Scientist: The target is an ANR family transcriptional regulator from Vibrio: MKTQYLEIAKQASACEQKNHWEQASKLWMQAIELGLGRDKDWAIVRFEFCCKRLGVRPLAFLNAEKQWLKLLSK

The starting antibody Fv, numbered sequentially along each chain, is: VH: QVQLVQSGAEVKKPGSSVKVSCKASGYTFRRGDIEWVRQAPGQGLEWMGIILPRLGFTDYNQRFKGRVTITADESTSTAYMELSSLRSEDTAVYYCARDNFFLGYGLDLWGQGTLVTVSS VL: DIVMTQTPLSLSVTPGQPASISCRSSQSLENILGINQLHWYLQKPGQSPQLLIYEVSNRFSGVPDRFSGSGSGTDFTLKISRVEAEDVGVYYCMQSLPFQYTFGQGTKLEIK

The two are predicted to dock like this:
């Protein structure tokens, strides 16, 4: 679990550095599913940033990818 | 009540700086990005820049790069915009607005505006 | 920068008559989900701008149903089916592709 999380998060971060925002966002979705506690919170924050870079609402993207994650909303 | 309340009007001399505050209340500050928009007298709206308070990330309109600094203080739910090296053409009303990006509504909450007059 | 061009820049309308405002962008406003990032704002005299329509056609809370938006890609339209006195002000389109948001020049609506 932790090892899988770190590998996915590393790949997502590398995609961010290359401005591959769509791929990074999808990897962060996977990281959210794997993460616990602070790791999950971090992945959510990064996912939201990638969505901002894409001009995509996080909830719309999650619905489009059929990912029913509970995100902090308001 | 959900609102953005800005600091009061200012009169400045050319070459000086101005710092406008924007205090959020009635919603979770870290959940909304803060954007700054100005409007010169009789003119349209001009986007200046954005801050994502949760990340401290900022980005600016290239026309202002080097003169604008946007900051936020999460502990006081307040964003700030500082414009340096003021010129007479910087006379405008300065707005802060919430980009409720997570809910997807765009700039759905606006401050009352702050008039900055740069007198020559 | 994405250039947003509004037409007309000024519009004088008899109460009860329809109005139509066009907004054209220099490039497509579609995001990766095919959703156009185009929004409409009204600035009433002496007030801050207020959101009317988000993502082309969705009315924001409290906006009367006489306001409607349409379009895709680079061409967008705001329509008011029956103009009322309270509709006076300047209408702006805005694109929200990150992060260099841009506004149209504005369309001033007046009652004649």
């Amino acid at each position: 679990m932790k090892t899988q999380y770190l590998e996915i998060a590393k790949q997502a971060s590398a995609c961010e550095q290359k401005n591959h925002w769509e791929q990074a966002s999808k990897l962060w979705m996977q990281a959210i599913e794997l993460g616990l506690g602070r790791d999950k919170d971090w992945a959510i924050v990064r996912f939201e940033f990638c969505c901002k870079r894409l001009g995509v609402r996080p909830l719309a993207f999650l619905n489009a990818e059929k990912q029913w994650l509970k995100l902090l909303s308001k | 009540q959900v609102q953005l309340v800005q600091s009061g009007a200012e009169v400045k001399k050319p070459g000086s700086s101005v710092k406008v505050s924007c205090k959020a209340s009635g919603y979770t500050f870290r959940r909304g990005d803060i954007e700054w928009v100005r409007q010169a007298p009789g003119q349209g709206l001009e986007w200046m820049g954005i801050i994502l308070p949760r990340l401290g990330f900022t980005d600016y309109n290239q026309r202002f790069k080097g003169r604008v600094t946007i900051t936020a203080d999460e502990s006081t739910s307040t964003a700030y915009m500082e414009l340096s090296s003021l010129r007479s053409e910087d006379t405008a009303v300065y707005y802060c607005a919430r980009d409720n990006f997570f809910l997807g509504y765009g700039l759905d909450l606006w401050g009352q505006g702050t008039l900055v007059t740069v007198s020559s | 920068d994405i250039v947003m061009t509004q037409t007309p820049l000024s519009l004088s309308v008899t109460p009860g008559q329809p109005a139509s405002i066009s907004c054209r962008s220099s490039q497509s406003l579609e995001n990766i989900l095919g959703i156009n990032q185009l929004h409409w704002y009204l600035q009433k005299p002496g007030q801050s701008p207020q959101l009317l329509i988000y993502e082309v056609s969705n009315r924001f809370s409290g906006v009367p149903d006489r306001f409607s938006g349409s379009g895709s890609g680079t061409d967008f339209t705001l329509k008011i089916s029956r103009v009322e006195a309270e509709d006076v002000g300047v209408y702006y389109c805005m694109q929200s592709l990150p992060f260099q948001y841009t506004f149209g020049q504005g369309t001033k609506l007046e009652i004649k």

All structures and binding outcomes here are computed predictions, with nothing measured at the bench.

What does heavy-chain F101P do?

Colleague: It is predicted to bind more tightly, and becomes the baseline for the next mutant. In CDR-H3, phenylalanine lies against target C51, K52 and G55 through P58, whereas proline only grazes E48 and P58. Elsewhere, heavy-chain L55 reaches target W42, and heavy-chain F102 trades target L71 for L62. Proline may favorably restrict the loop, but the contacts alone don't explain the gain.

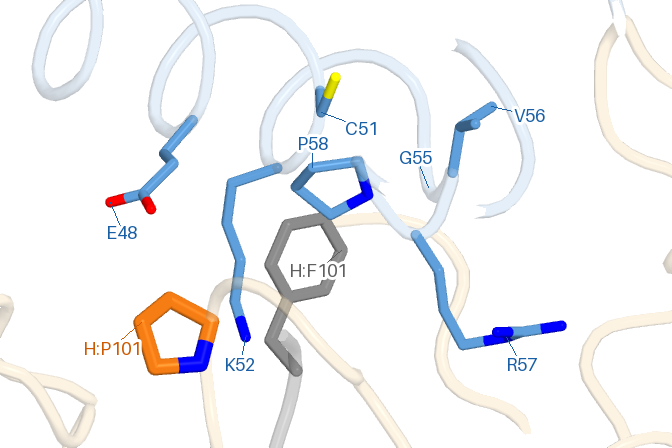
Heavy-chain F101P with target E48, K52 and P58, showing the old side chain in gray, the new in orange and target residues in blue. Here and below, any dashes link polar atoms that lie close in one sampled model; a bond that most other predictions lack is treated as absent in the text.

Scientist: And heavy-chain R31Y with light-chain E55Q and Y101R?

Colleague: That is predicted to be very damaging, with no reliable placement on the target. In the baseline, heavy-chain R31 forms a salt bridge with target E48, and light-chain E55 with target R57. Removing both charges could be responsible.

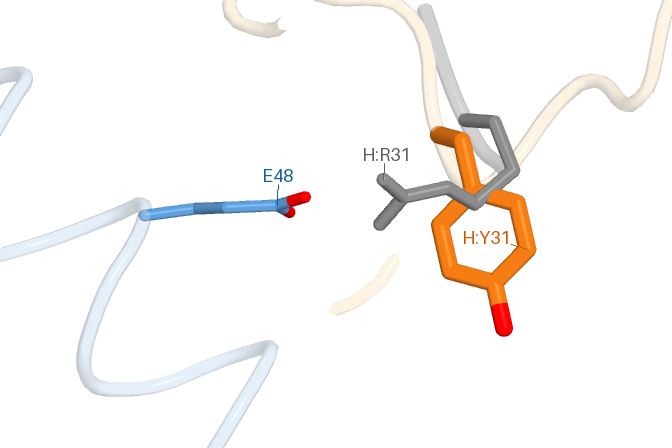
Heavy-chain R31Y, overlaid on the baseline pose, with target E48.

Scientist: What about heavy-chain D99Q, P101K and F102M?

Colleague: Predicted binding is far weaker, and the pose is uncertain. The changes remove an acid paired with target K52, add a positive charge nearby, and replace the ring resting on target P58, L59 and L62. Any of these might contribute.

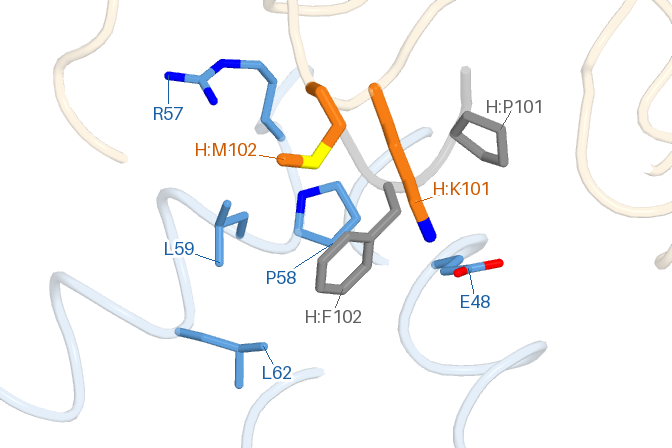
Heavy-chain F102M and P101K, overlaid on the baseline pose, with target E48, R57, P58 and L59.

Scientist: Suppose we combine heavy-chain D33Q and F102V with light-chain E55D?

Colleague: This mutant is predicted to bind much more weakly, without a dependable pose. Glutamine cannot keep aspartate's salt bridge to target K52. The shorter valine and aspartate may also fall short of target L59 and R57, respectively.

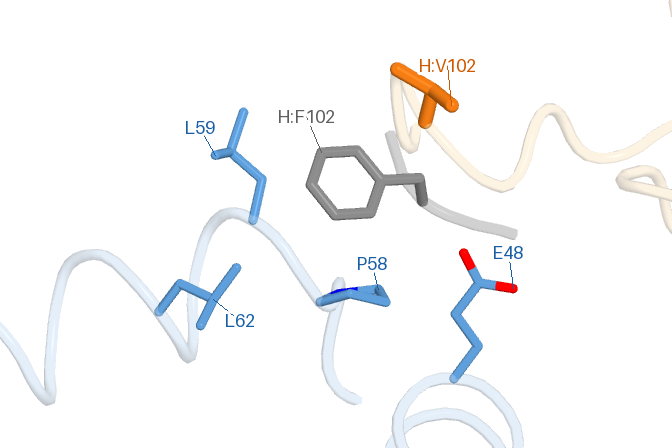
Heavy-chain F102V, overlaid on the baseline pose, with target P58, L59 and L62.

Scientist: How does heavy-chain R31K fare alone?

Colleague: It is predicted to be damaging. Lysine keeps the charge in CDR-H1 but loses the salt bridge to target E48, and the heavy-chain contacts with target W42 and L62 also go. Arginine's longer reach and broader charged group probably matter here.

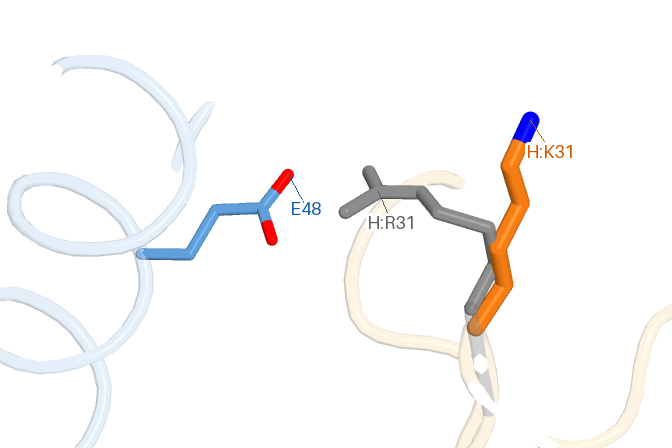
Heavy-chain R31K with target E48.

Scientist: What happens with heavy-chain L52D and L55I plus light-chain P98Y?

Colleague: Together they are predicted to be advantageous, and all enter the baseline. In CDR-H2, position 52 exchanges a hydrophobic contact with target F49 for a salt bridge to K52, while isoleucine sits against target V45 and E48. Heavy-chain F57 gains target K52 and R53, and heavy-chain D59 pairs with R53.

Those gains may outweigh the losses: light-chain position 98 lets go of target K52 through G55, and heavy-chain R31 leaves target E48. Heavy-chain D99 switches from target K52 to R57. No single change can take the credit.

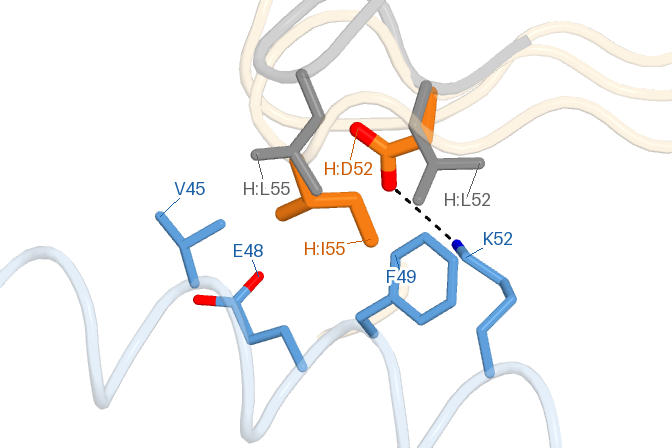
Heavy-chain L55I and L52D with target V45, E48, F49 and K52, the old binder overlaid on the new pose.

Scientist: From there, what about heavy-chain R54N and D99S with light-chain L33F?

Colleague: The prediction is much weaker binding, with no trustworthy pose. The heavy-chain changes remove the charges paired with target E48 and R57. Phenylalanine might also crowd the patch that leucine covers, target V56, A60 and F61.

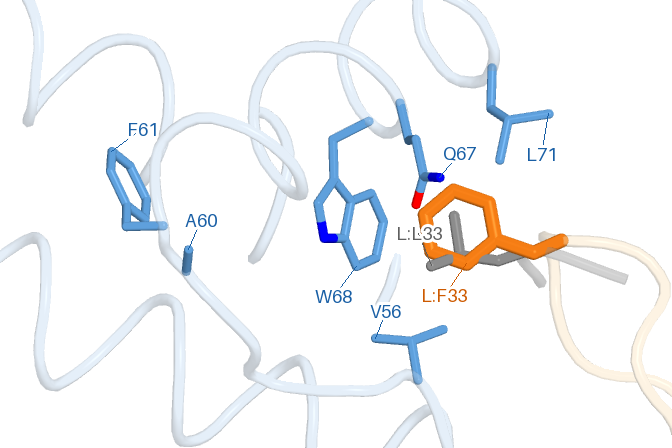
Light-chain L33F with target V56, A60, F61 and W68.

Scientist: And heavy-chain R54N with light-chain L33I and Y101F?

Colleague: That too is predicted to be very damaging. The pose shifts, and asparagine only brushes target E48, where arginine makes a salt bridge. Isoleucine keeps leucine's partners, and light-chain position 101 has no stable contact either way, so I suspect R54N most.

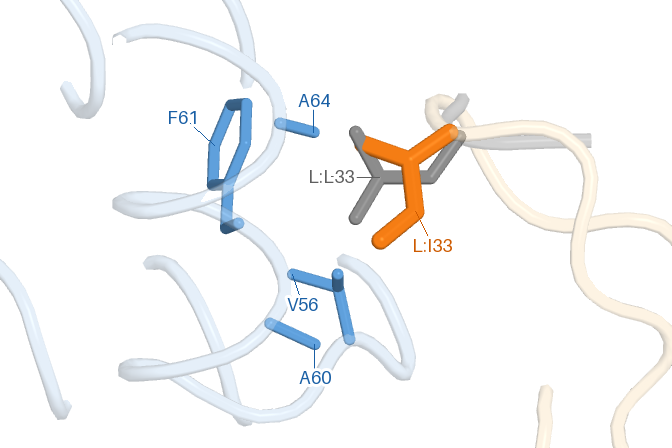
Light-chain L33I with target V56, A60, F61 and A64.

Scientist: What do heavy-chain D33E and F102P do alongside light-chain F99L?

Colleague: The mutant is predicted to bind far more weakly. Glutamate still pairs with target K52, but proline gives up phenylalanine's packing against target E48, P58 and L59. Light-chain position 99 moves from target K52 to R53, and heavy-chain D52 and D99 lose their salt bridges. The disturbance seems to spread beyond the changed residues.

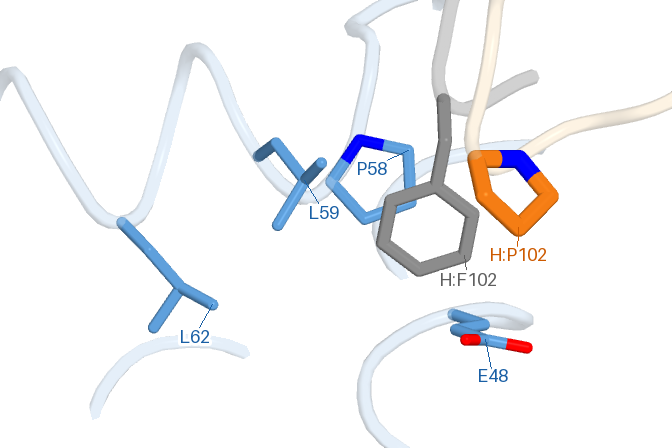
Heavy-chain F102P with target E48, P58, L59 and L62.

Scientist: How about heavy-chain D33E, D99Q and P101E?

Colleague: These are predicted to be tolerated, with about the same binding, so the baseline stays. Heavy-chain E33 keeps the bridge to target K52, but Q99 loses the one to target R57, and E101 sits near the like charge of target E48. The contacts don't explain why this costs so little.

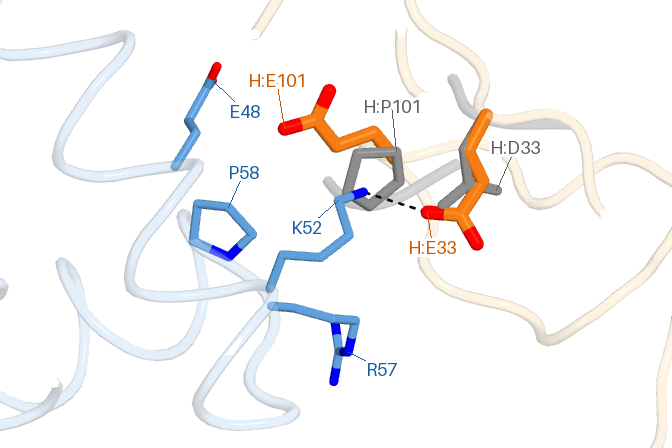
Heavy-chain P101E and D33E with target E48, K52, R57 and P58.

Scientist: And heavy-chain G56R, F102Q and G106A?

Colleague: Weaker binding is predicted. Neither arginine nor alanine finds a lasting partner, and glutamine merely skims target R57 instead of covering E48, P58 and L59. Heavy-chain D99 replaces D52 in pairing with target K52. Losing the hydrophobic ring is a plausible cause, though it isn't isolated.

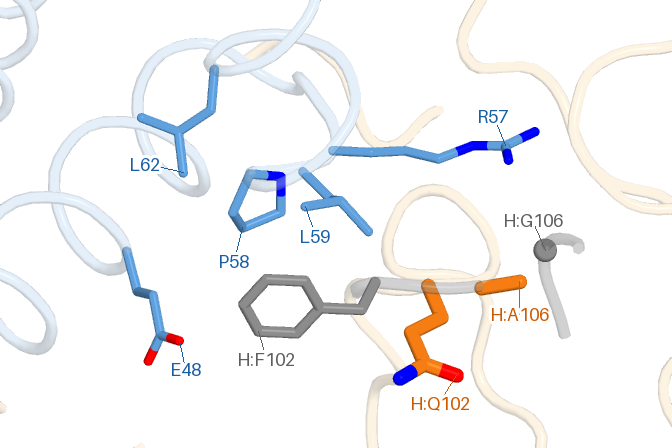
Heavy-chain F102Q and G106A with target E48, R57, P58 and L59.

Scientist: What about heavy-chain D33W by itself?

Colleague: It is predicted to be severely damaging, and no convincing complex emerges. A small acid paired with target K52 becomes a large neutral ring, so lost charge, crowding or both could explain it.

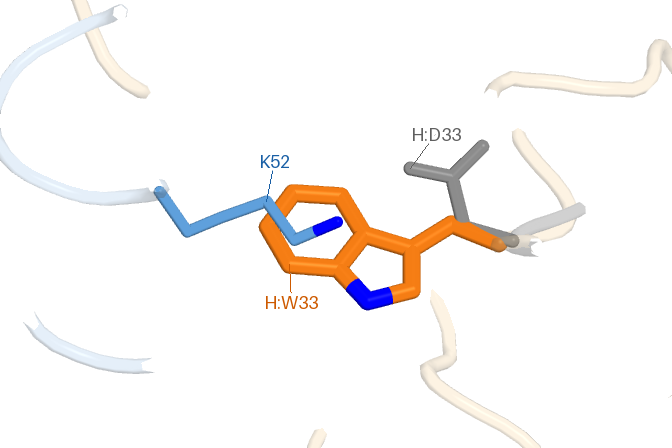
Heavy-chain D33W, overlaid on the baseline pose, with target K52.

Scientist: What comes of heavy-chain F57I with light-chain I32Y and L97A?

Colleague: This mutant is predicted to bind much more weakly, and its placement is unresolved. It removes the ring spanning target F49, K52 and R53, and tyrosine may be too bulky against target E22, V56 and F61. Light-chain L97 has little direct contact to lose.

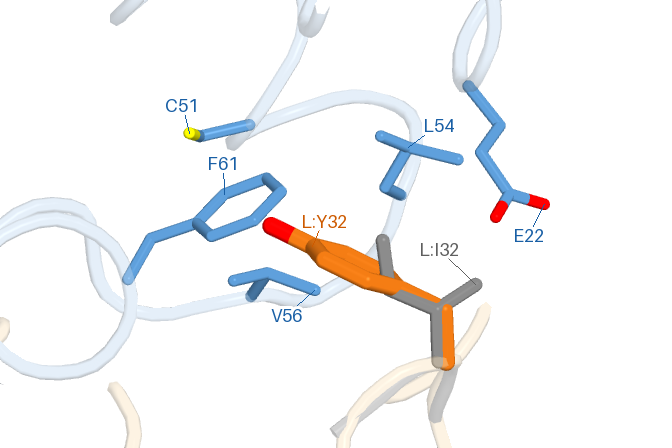
Light-chain I32Y, overlaid on the baseline pose, with target E22, L54, V56 and F61.

Scientist: And light-chain S96T?

Colleague: Predicted binding is essentially unchanged, and the baseline keeps serine. Either residue in CDR-L3 only just reaches target G55, so the extra methyl group probably has little to act on.

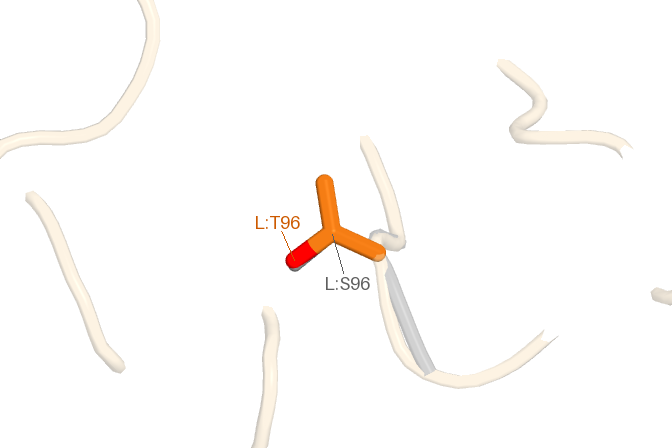
Light-chain S96T, with no target residue close enough to draw.

Scientist: What about heavy-chain P101D and G104P with light-chain L33I?

Colleague: That mutant is predicted to bind more tightly and becomes the baseline. Where proline makes only glancing contact, aspartate forms salt bridges with target K52 and R57. Heavy-chain P104, like glycine, hardly meets R57 but may stiffen CDR-H3, whose backbone hydrogen bond to that residue moves from N100 to L103. Light-chain I33 adds target A64 to V56, A60 and F61. The new charge pairing is an appealing explanation, but the three changes come together.

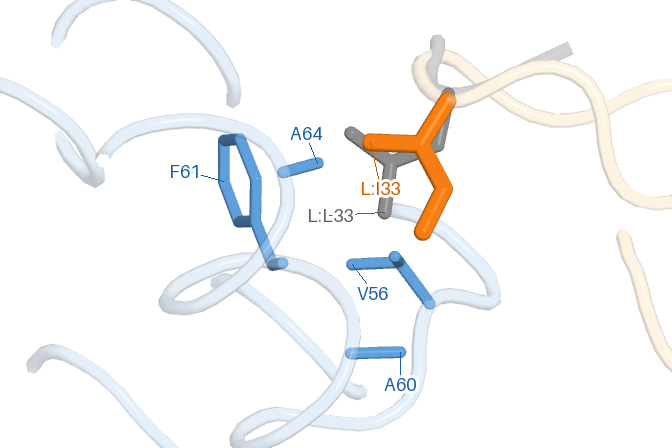
Light-chain L33I with target V56, A60, F61 and A64.

Scientist: How does heavy-chain F57Y fare?

Colleague: It is predicted to be very damaging. Tyrosine still lies against target F49 and K52 but loses R53. The added hydroxyl may be hard to accommodate, though that contact difference hardly accounts for so large an effect.

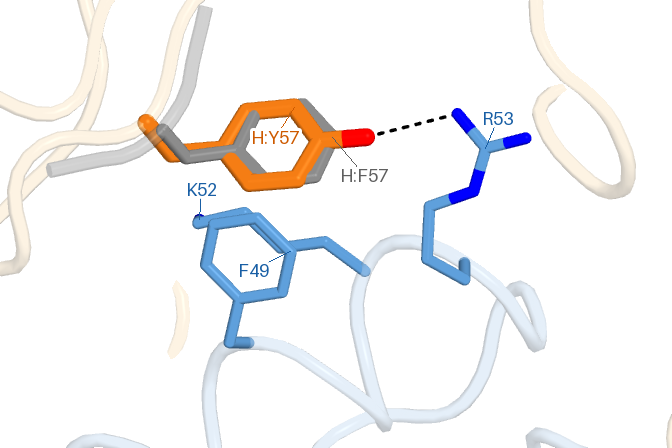
Heavy-chain F57Y with target F49, K52 and R53.

Scientist: And heavy-chain F57N, D101W and P104W?

Colleague: Far weaker binding is predicted. Asparagine loses the ring's packing and only brushes target R46 and F49. Heavy-chain W101 rests on target E48, K52 and P58 but cannot form salt bridges, while W104 scarcely reaches target R57. Bulk seems a poor substitute for the lost interactions.

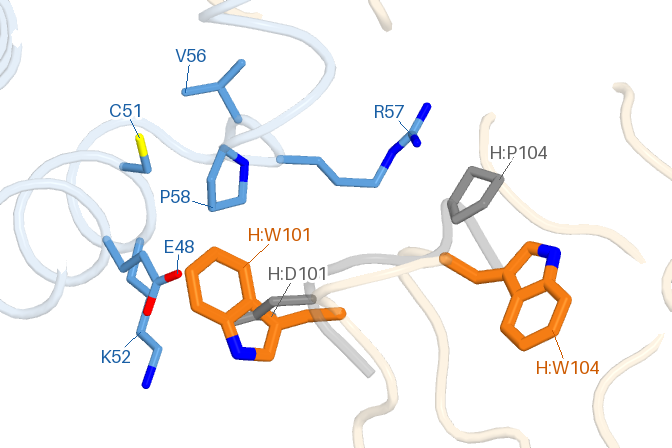
Heavy-chain D101W and P104W with target E48, K52, R57 and P58.

Scientist: Which design comes out best overall?

Colleague: The one carrying heavy-chain L52D, L55I, F101D and G104P with light-chain L33I and P98Y. It has a confidently modelled interface and is predicted to bind far more tightly than the start.

Its sequence is: VH: QVQLVQSGAEVKKPGSSVKVSCKASGYTFRRGDIEWVRQAPGQGLEWMGIIDPRIGFTDYNQRFKGRVTITADESTSTAYMELSSLRSEDTAVYYCARDNDFLPYGLDLWGQGTLVTVSS VL: DIVMTQTPLSLSVTPGQPASISCRSSQSLENIIGINQLHWYLQKPGQSPQLLIYEVSNRFSGVPDRFSGSGSGTDFTLKISRVEAEDVGVYYCMQSLYFQYTFGQGTKLEIK

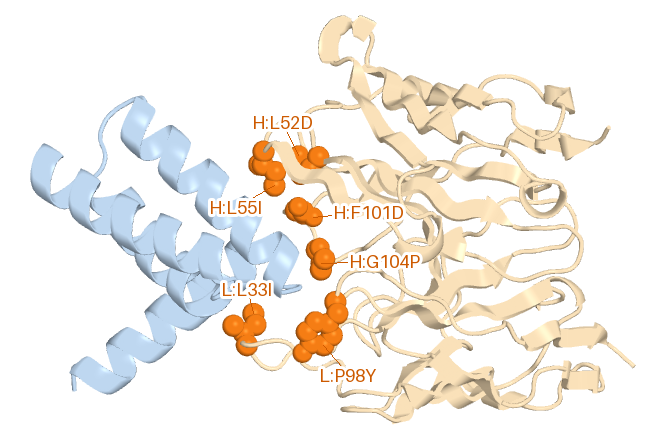
The final complex, with the target pale blue, the binder pale orange and side chains that differ from the start as orange spheres.

Scientist: So what does this target want from a binder?

Colleague: The predictions favor acids around its basic residues: heavy-chain D33, D52 and D101 at target K52, heavy-chain D99 and D101 at target R57, and heavy-chain D59 at target R53. Heavy-chain R54 supplies the opposite charge for target E48.

They also favor hydrophobic cover beside those pairs: heavy-chain I55, F57 and F102 on target V45, F49 and L59, respectively, and light-chain I32 and I33 around target F61. Light-chain N31 adds a hydrogen bond to the backbone of target G55.

The clearest things to avoid are heavy-chain D33W and F57Y, each predicted to be very damaging alone. Every mutant replacing heavy-chain R54 or F102 is also predicted to bind more weakly, though always alongside other changes, so the predictions favor keeping that charge and that ring.